# Designing a minibinder against an archaeal KTSC domain-containing protein

Target sequence: MILVERLAVKSCILRSVGYDAAQKNMEIEFSSGLVFQYAGVPAKIYADLMSSDSVGKYFSEKVRNRFRARKIGA

Starting binder sequence: MSRRERRKIIRLIRVTRNFRRIIRNAGISSPRTLRIASRQLRIVVRAILNSDEDEGGNDEADLAFLLADLN

Structure prediction before any mutation:
């Protein structure tokens, strides 16, 4: 098992992104410090997000309305 | 009050608490910025009120996204 902690990203909207491939959970830390877990996220979506020219835009277009989120720790 | 209505009220309470936390943590106090932030909150509130679903969507995450670049 490889658990990847959240990685800092260059975005005014997102502070860091993490992904658990075994559970298909993606963790998004917003610039406010609030953290949400998005469920059922395929590894391809995570890979495309992290390789995109704008992480915030990709998140808004491909993730925000596609996967259910729940609030987790700070 | 129906179960659906009760769930909507709970969603509204959570979203409002989240809004207050974001505003406080970001130190937002200018009237212009507060008006913009309030507009974003109203978008989420309208979505909750108009929802036919028994359980919420991504209310809190959507608000956090919409407010992420205010300062």
């Amino acid at each position: 098992m490889i658990l990847v902690e959240r990685l800092a990203v260059k975005s005014c909207i997102l502070r860091s992104v993490g992904y658990d491939a075994a559970q298909k959970n993606m963790e998004i830390e917003f610039s406010s410090g609030l953290v949400f877990q998005y469920a059922g996220v395929p590894a391809k979506i995570y890979a495309d997000l992290m390789s995109s020219d704008s992480v915030g835009k990709y998140f808004s277009e491909k993730v925000r309305n596609r996967f259910r989120a729940r609030k987790i720790g700070a | 009050m129906s179960r659906r209505e009760r769930r909507k009220i709970i969603r509204l309470i959570r979203v409002t608490r989240n809004f207050r936390r974001i505003i406080r943590n970001a130190g937002i106090s200018s009237p212009r910025t507060l008006r913009i932030a309030s507009r974003q909150l109203r978008i989420v509130v309208r979505a909750i009120l108009n929802s036919d679903e028994d359980e919420g969507g991504n209310d809190e995450a959507d608000l956090a996204f919409l407010l992420a670049d205010l300062n």

Every structure and binding outcome here comes from computation rather than measurement.

## Round 1: Gly56→Tyr

Is predicted binding preserved, improved or reduced following Gly56→Tyr?

Result: Greatly reduced, so the starting design remains the running best. The binder's loop residue Gly56 makes a backbone hydrogen bond to target Arg68, while the tyrosine variant cannot be placed reliably. The loop may need glycine's small size or unusual backbone freedom.

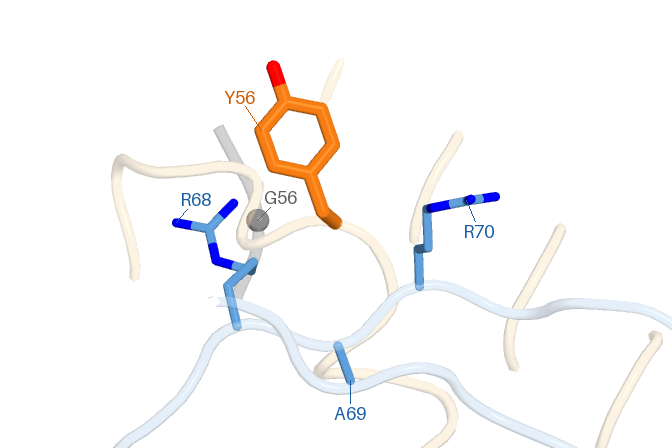
Gly56→Tyr overlaid on the earlier pose, with the old residue gray, the new one orange, and target Arg68, Ala69 and Arg70 blue. Only one of the repeated predictions is pictured each time, with dashes for its possible hydrogen bonds; the text counts only contacts that most of the models share.

## Round 2: Glu55→Asp

Does Glu55→Asp favour or disfavour binding?

Result: It strongly disfavours predicted binding. Glu55, in the same binder loop, only grazes target Arg68, yet aspartate leaves no dependable pose. The charge is unchanged, so reach may matter, though so faint a contact hardly explains the loss.

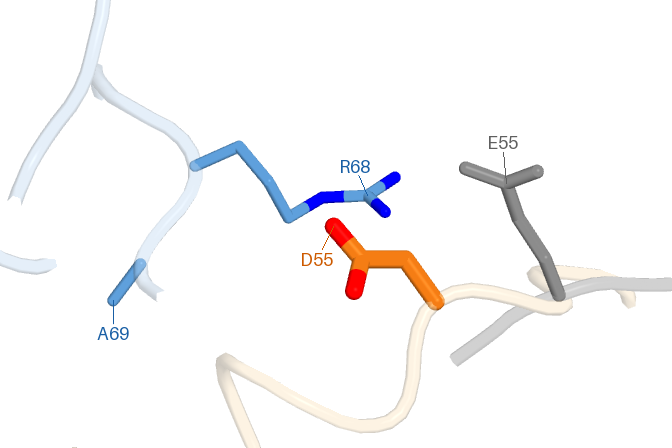
Glu55→Asp overlaid on the earlier pose, beside target Arg68 and Ala69.

## Round 3: Asn58→Lys

Would Asn58→Lys be worth keeping?

Result: No, modelled binding declines sharply. From the binder's loop, Asn58 hydrogen-bonds to the backbone of target Arg64, Phe67 and Ala69 and rests against Arg68 and Ala69. With lysine, the binder's placement is uncertain. A short amide both donates and accepts hydrogen bonds, an arrangement lysine probably cannot reproduce.

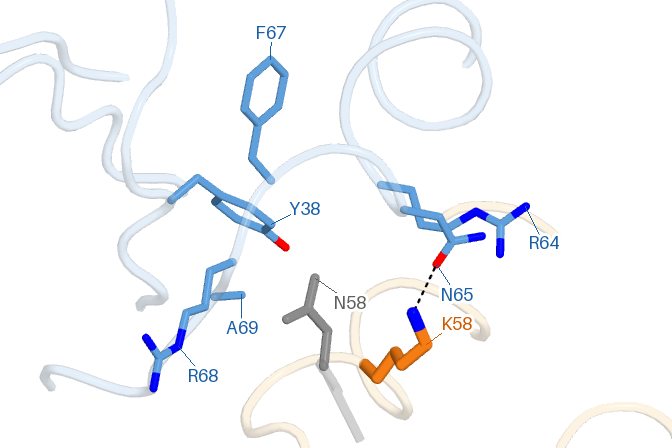
Asn58→Lys with target Arg64, Phe67, Arg68 and Ala69.

## Round 4: Gln40→Arg

Is the Gln40→Arg variant a poorer binder than the running best?

Result: No, it is predicted to bind better and becomes the running best. Neither residue makes lasting contact with the target from this site in the binder's second helix, so the contacts do not explain the gain.

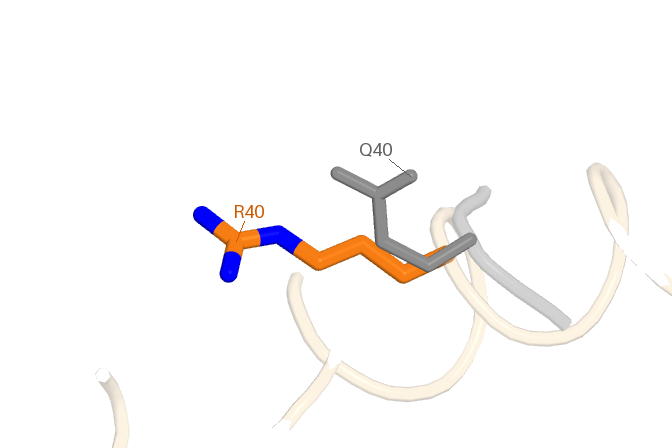
Gln40→Arg, with no target residue near enough to draw.

## Round 5: Asp69→Gly/Asn71→Gln

Does Asp69→Gly/Asn71→Gln preserve, improve or reduce binding?

Result: Predicted binding improves, and both changes are carried forward. In the binder's tail, Asp69 only brushes target Cys12 and Ser31. Gly69 makes a backbone hydrogen bond to Ser31, replacing one from binder Ala68. Binder position 71 loses its faint contact with Ser31. Glycine may help the tail settle, but neither change is tested alone.

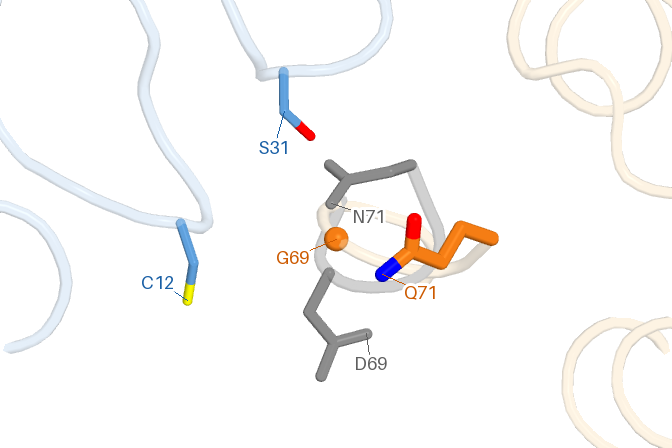
Asp69→Gly/Asn71→Gln with target Cys12 and Ser31.

## Round 6: Glu60→Met/Phe65→Arg

Is binding favoured or disfavoured by Glu60→Met/Phe65→Arg?

Result: Heavily disfavoured in the prediction. In the binder's third helix, Glu60 lies against target Phe36, and Phe65 nestles among target Ile13, Phe30, Phe59, Ser60 and Arg64. The variant finds no convincing fit. Putting a charge into that largely hydrophobic patch is a plausible cause, although the changes cannot be separated.

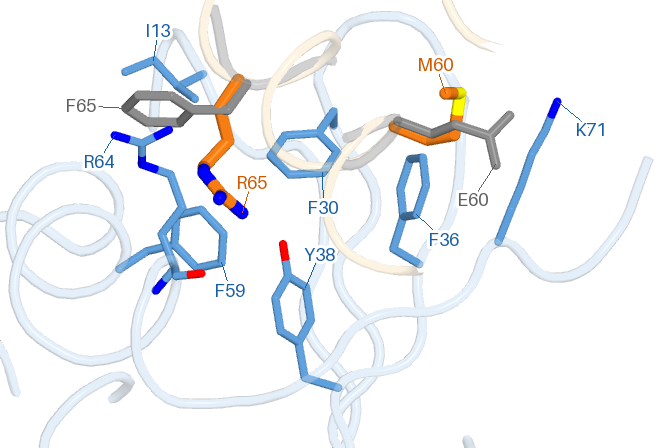
Glu60→Met/Phe65→Arg overlaid on the earlier pose, near target Ile13, Phe30, Phe36, Phe59 and Arg64.

## Round 7: Phe65→Ala/Gly69→Leu

If Phe65→Ala/Gly69→Leu were adopted, would it be worth keeping?

Result: No, computed binding falls steeply. The binder gives up the ring that fills the hydrophobic patch and the glycine that bonds to target Ser31, and no reliable pose emerges. Lost packing, a crowded tail or both could be responsible.

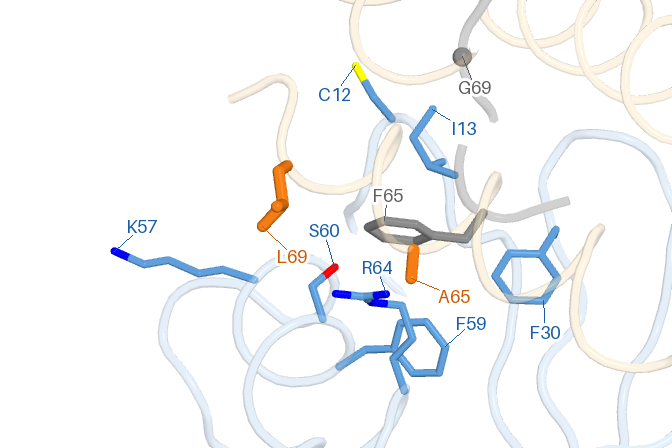
Phe65→Ala/Gly69→Leu with target Cys12, Ile13, Phe30 and Phe59.

## Round 8: Asn25→Leu

Does Asn25→Leu make a poorer binder than the running best?

Result: Yes, a far poorer one is predicted. Asn25, in the binder's first helix, just reaches target Ser32, and the leucine variant has no trustworthy placement. A polar residue may suit this spot, but that slight contact leaves the cause unclear.

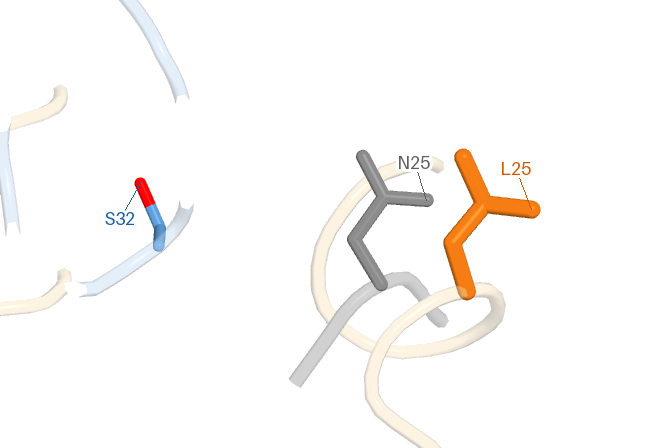
Asn25→Leu overlaid on the earlier pose, beside target Ser32.

## Round 9: Asp62→Thr

Is modelled binding preserved, improved or reduced following Asp62→Thr?

Result: Reduced. Asp62, in the binder's third helix, forms a salt bridge with target Arg64, which neutral threonine scarcely contacts. Target Arg68 also loses its hydrogen bond with binder Gly56 and the salt bridge that binder Glu55 makes in the running best. The disturbance seems to spread into the loop.

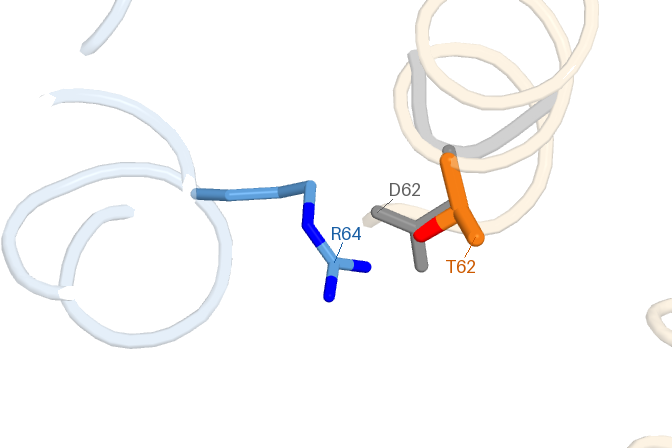
Asp62→Thr with target Arg64.

## Round 10: Asn18→Leu

Does Asn18→Leu favour or disfavour binding?

Result: It favours predicted binding and joins the running best. In the binder's first helix, Asn18 only skims target Leu34 and Lys71, whereas leucine sits against Leu34. Pairing hydrophobic side chains probably shields both from water better than the polar amide allows.

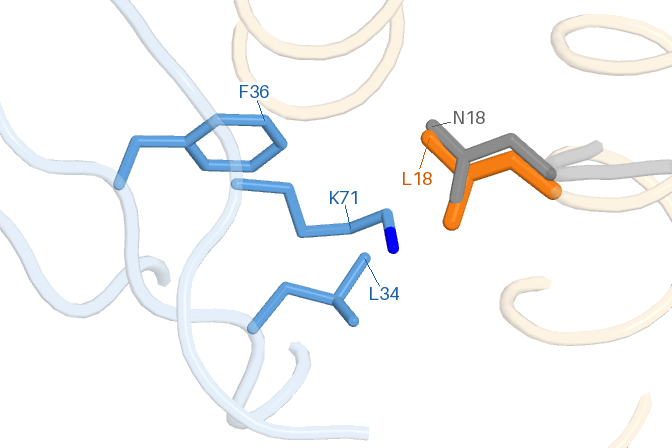
Asn18→Leu with target Leu34, Phe36 and Lys71.

## Round 11: Asp62→Asn

Would Asp62→Asn be worth adopting?

Result: Not especially; predicted binding barely changes, and the binder keeps Asp62. Asparagine trades the salt bridge for hydrogen bonds to target Arg64 and Asn65. Set beside threonine's result, this suggests that well-placed polar contacts matter more here than charge itself.

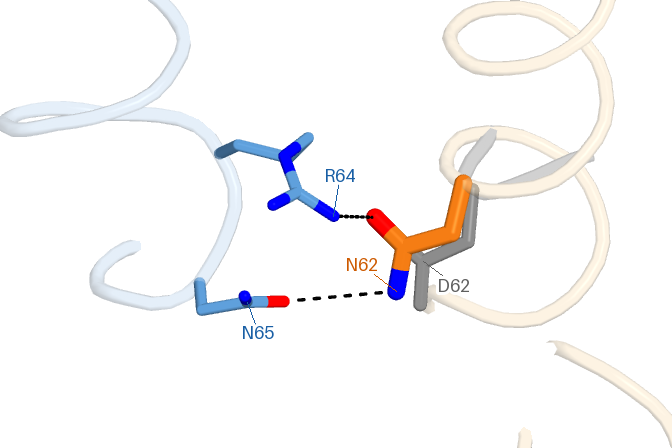
Asp62→Asn with target Arg64 and Asn65.

## Round 12: Phe65→Ala/Gly69→Asp

Is the Phe65→Ala/Gly69→Asp variant a poorer binder than the running best?

Result: Yes, much poorer as modelled. Of phenylalanine's target partners, alanine retains only Phe30, and aspartate loses glycine's bond to target Ser31. Binder Gln71 now leans on target Ser32, while binder Arg21 loses its hydrogen bond to the backbone of target Ala74. Either change could contribute to the decline.

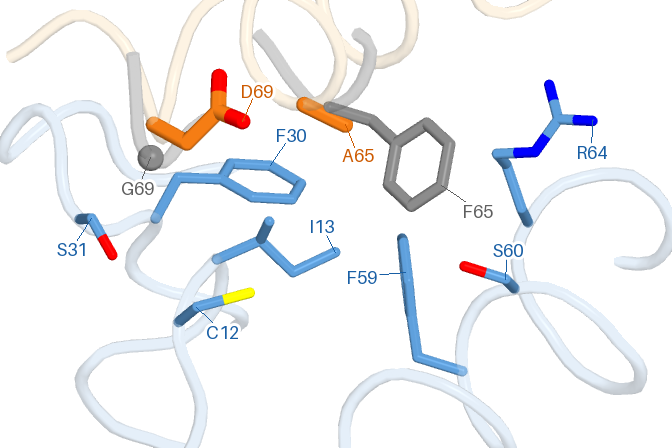
Phe65→Ala/Gly69→Asp with target Ile13, Phe30, Ser31 and Phe59.

## Round 13: Arg21→Tyr/Gly69→Ile

Does Arg21→Tyr/Gly69→Ile preserve, improve or reduce binding?

Result: It reduces predicted binding. In the binder's first helix, Arg21 bonds to target Ala74 while sitting near the similarly charged Lys71; tyrosine rests on target Leu34 instead. Isoleucine exchanges glycine's bond to target Ser31 for contact with target Ile13. Binder Ala68 regains its Ser31 bond, and binder Gln71 meets target Ser32. These gains apparently fall short of the losses, though neither change can be singled out.

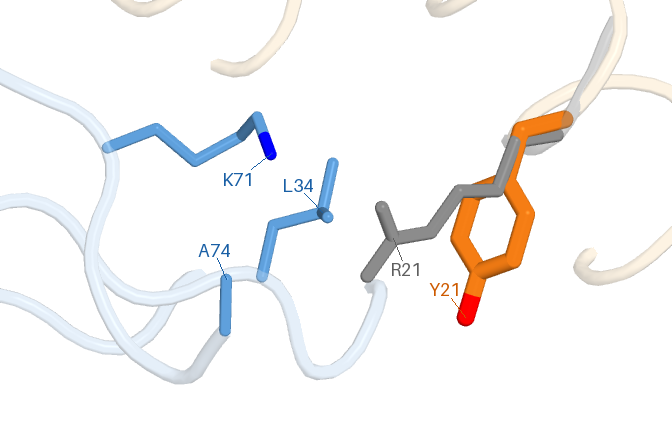
Arg21→Tyr with target Leu34, Lys71 and Ala74.

## Round 14: Phe65→Ala

Does Phe65→Ala alone favour or disfavour binding?

Result: It strongly disfavours computed binding. Alanine touches target Phe59 and Arg64 and makes a backbone hydrogen bond to Ser60, but loses Ile13 and Phe30. The binder shifts: its Arg21, Leu66 and Ala68 meet target Ser32, Arg64 and Leu14, respectively, while its Ile22 leaves target Leu34 and its Arg21 leaves target Lys71 and Ala74. The ring appears to anchor the whole pose.

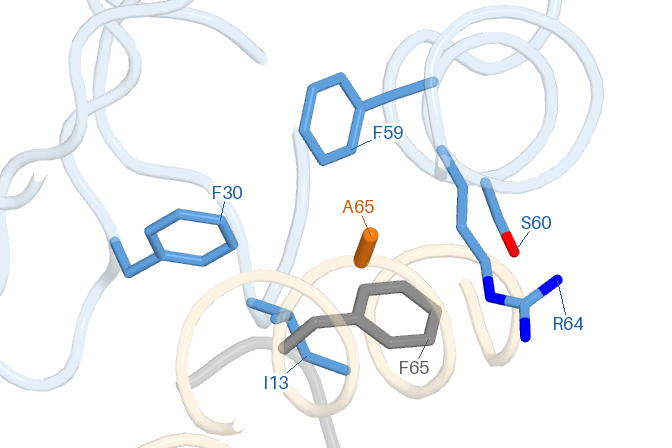
Phe65→Ala with target Ile13, Phe30, Phe59, Ser60 and Arg64.

## Round 15: Ala68→Arg

Would Ala68→Arg be worth keeping?

Result: No, expected binding drops sharply. Ala68, in the binder's tail, tucks against target Ile13, and the arginine variant cannot be positioned with confidence. A long, charged side chain probably fits badly against this hydrophobic surface.

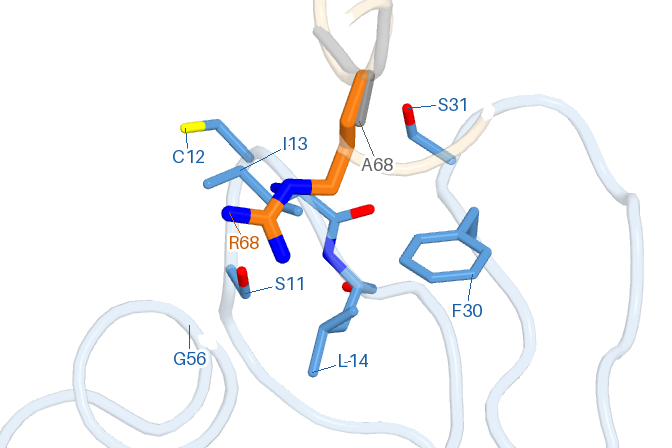
Ala68→Arg overlaid on the earlier pose, near target Cys12, Ile13, Leu14, Phe30 and Ser31.

## Round 16: Ala61→Asp

Does Ala61→Asp make a poorer binder than the running best?

Result: Yes, its predicted binding is far poorer. Ala61, in the binder's third helix, presses against target Phe36; with aspartate, the pose is unresolved. Burying a carboxylate beside an aromatic ring probably strips away its water without supplying a polar partner.

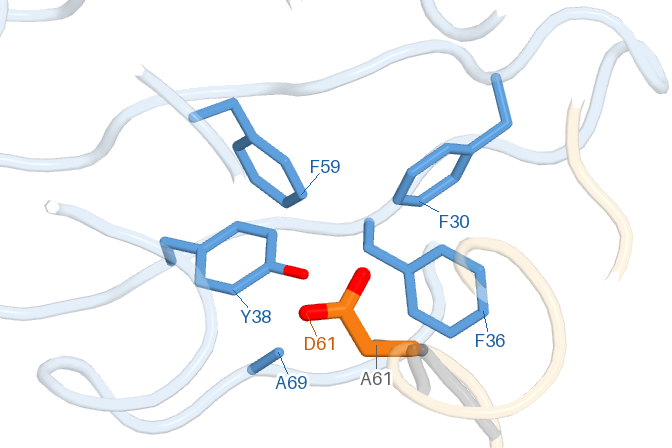
Ala61→Asp overlaid on the earlier pose, near target Phe30, Phe36, Tyr38 and Phe59.

## Round 17: Arg21→Leu

Is predicted binding preserved, improved or reduced following Arg21→Leu?

Result: Roughly preserved, and the running best keeps Arg21. Leucine only brushes target Leu34, giving up both the bond to target Ala74 and the positive charge near target Lys71. The lost bond and the relieved repulsion may cancel.

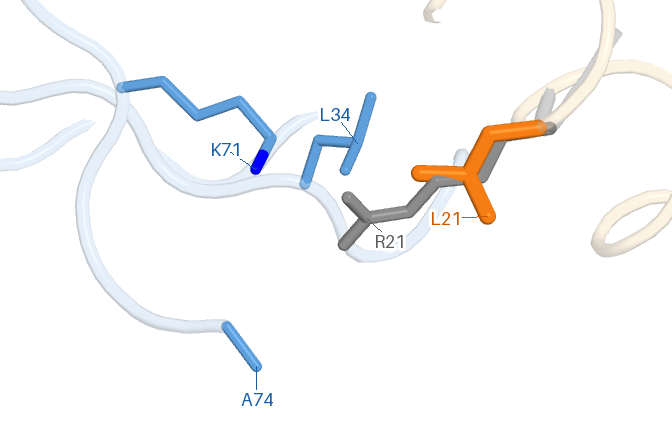
Arg21→Leu with target Leu34, Lys71 and Ala74.

## What this target wants from a binder

The overall best design carries Asn18→Leu/Gln40→Arg/Asp69→Gly/Asn71→Gln. It has a confidently modelled interface and is predicted to bind far better than the start.

Final sequence: MSRRERRKIIRLIRVTRLFRRIIRNAGISSPRTLRIASRRLRIVVRAILNSDEDEGGNDEADLAFLLAGLQ

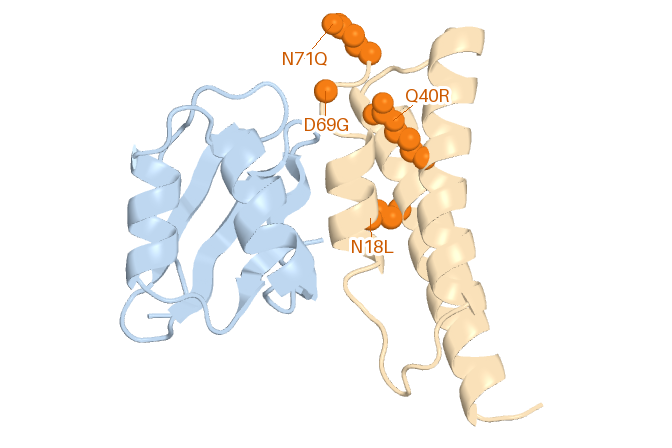
The final complex, with the target pale blue, the binder pale orange and side chains that differ from the start as orange spheres.

The predictions favour a binder whose third helix covers the target's hydrophobic patch at Ile13, Phe30, Phe36 and Phe59. Binder Phe65 supplies a large aromatic anchor, flanked by small alanines at 61, 64 and 68, although 64 is never varied. Hydrophobic binder residues Leu18 and Ile22 extend the interface to target Leu34.

Along the target's stretch from Arg64 to Ala69, they favour a binder loop with glutamate at 55, glycine at 56 and asparagine at 58, followed by aspartate or asparagine at 62. Binder position 21 accepts arginine or leucine. Its Gly69 and Gln71 are favoured as a pair, while the preferences for its Asn25 and Arg40 remain unexplained.

The predictions argue against shrinking the binder's Phe65 to alanine, putting larger, charged residues at 61 or 68, or using threonine at 62. Light contact is no guarantee that a position is free to change, as binder positions 25 and 55 show.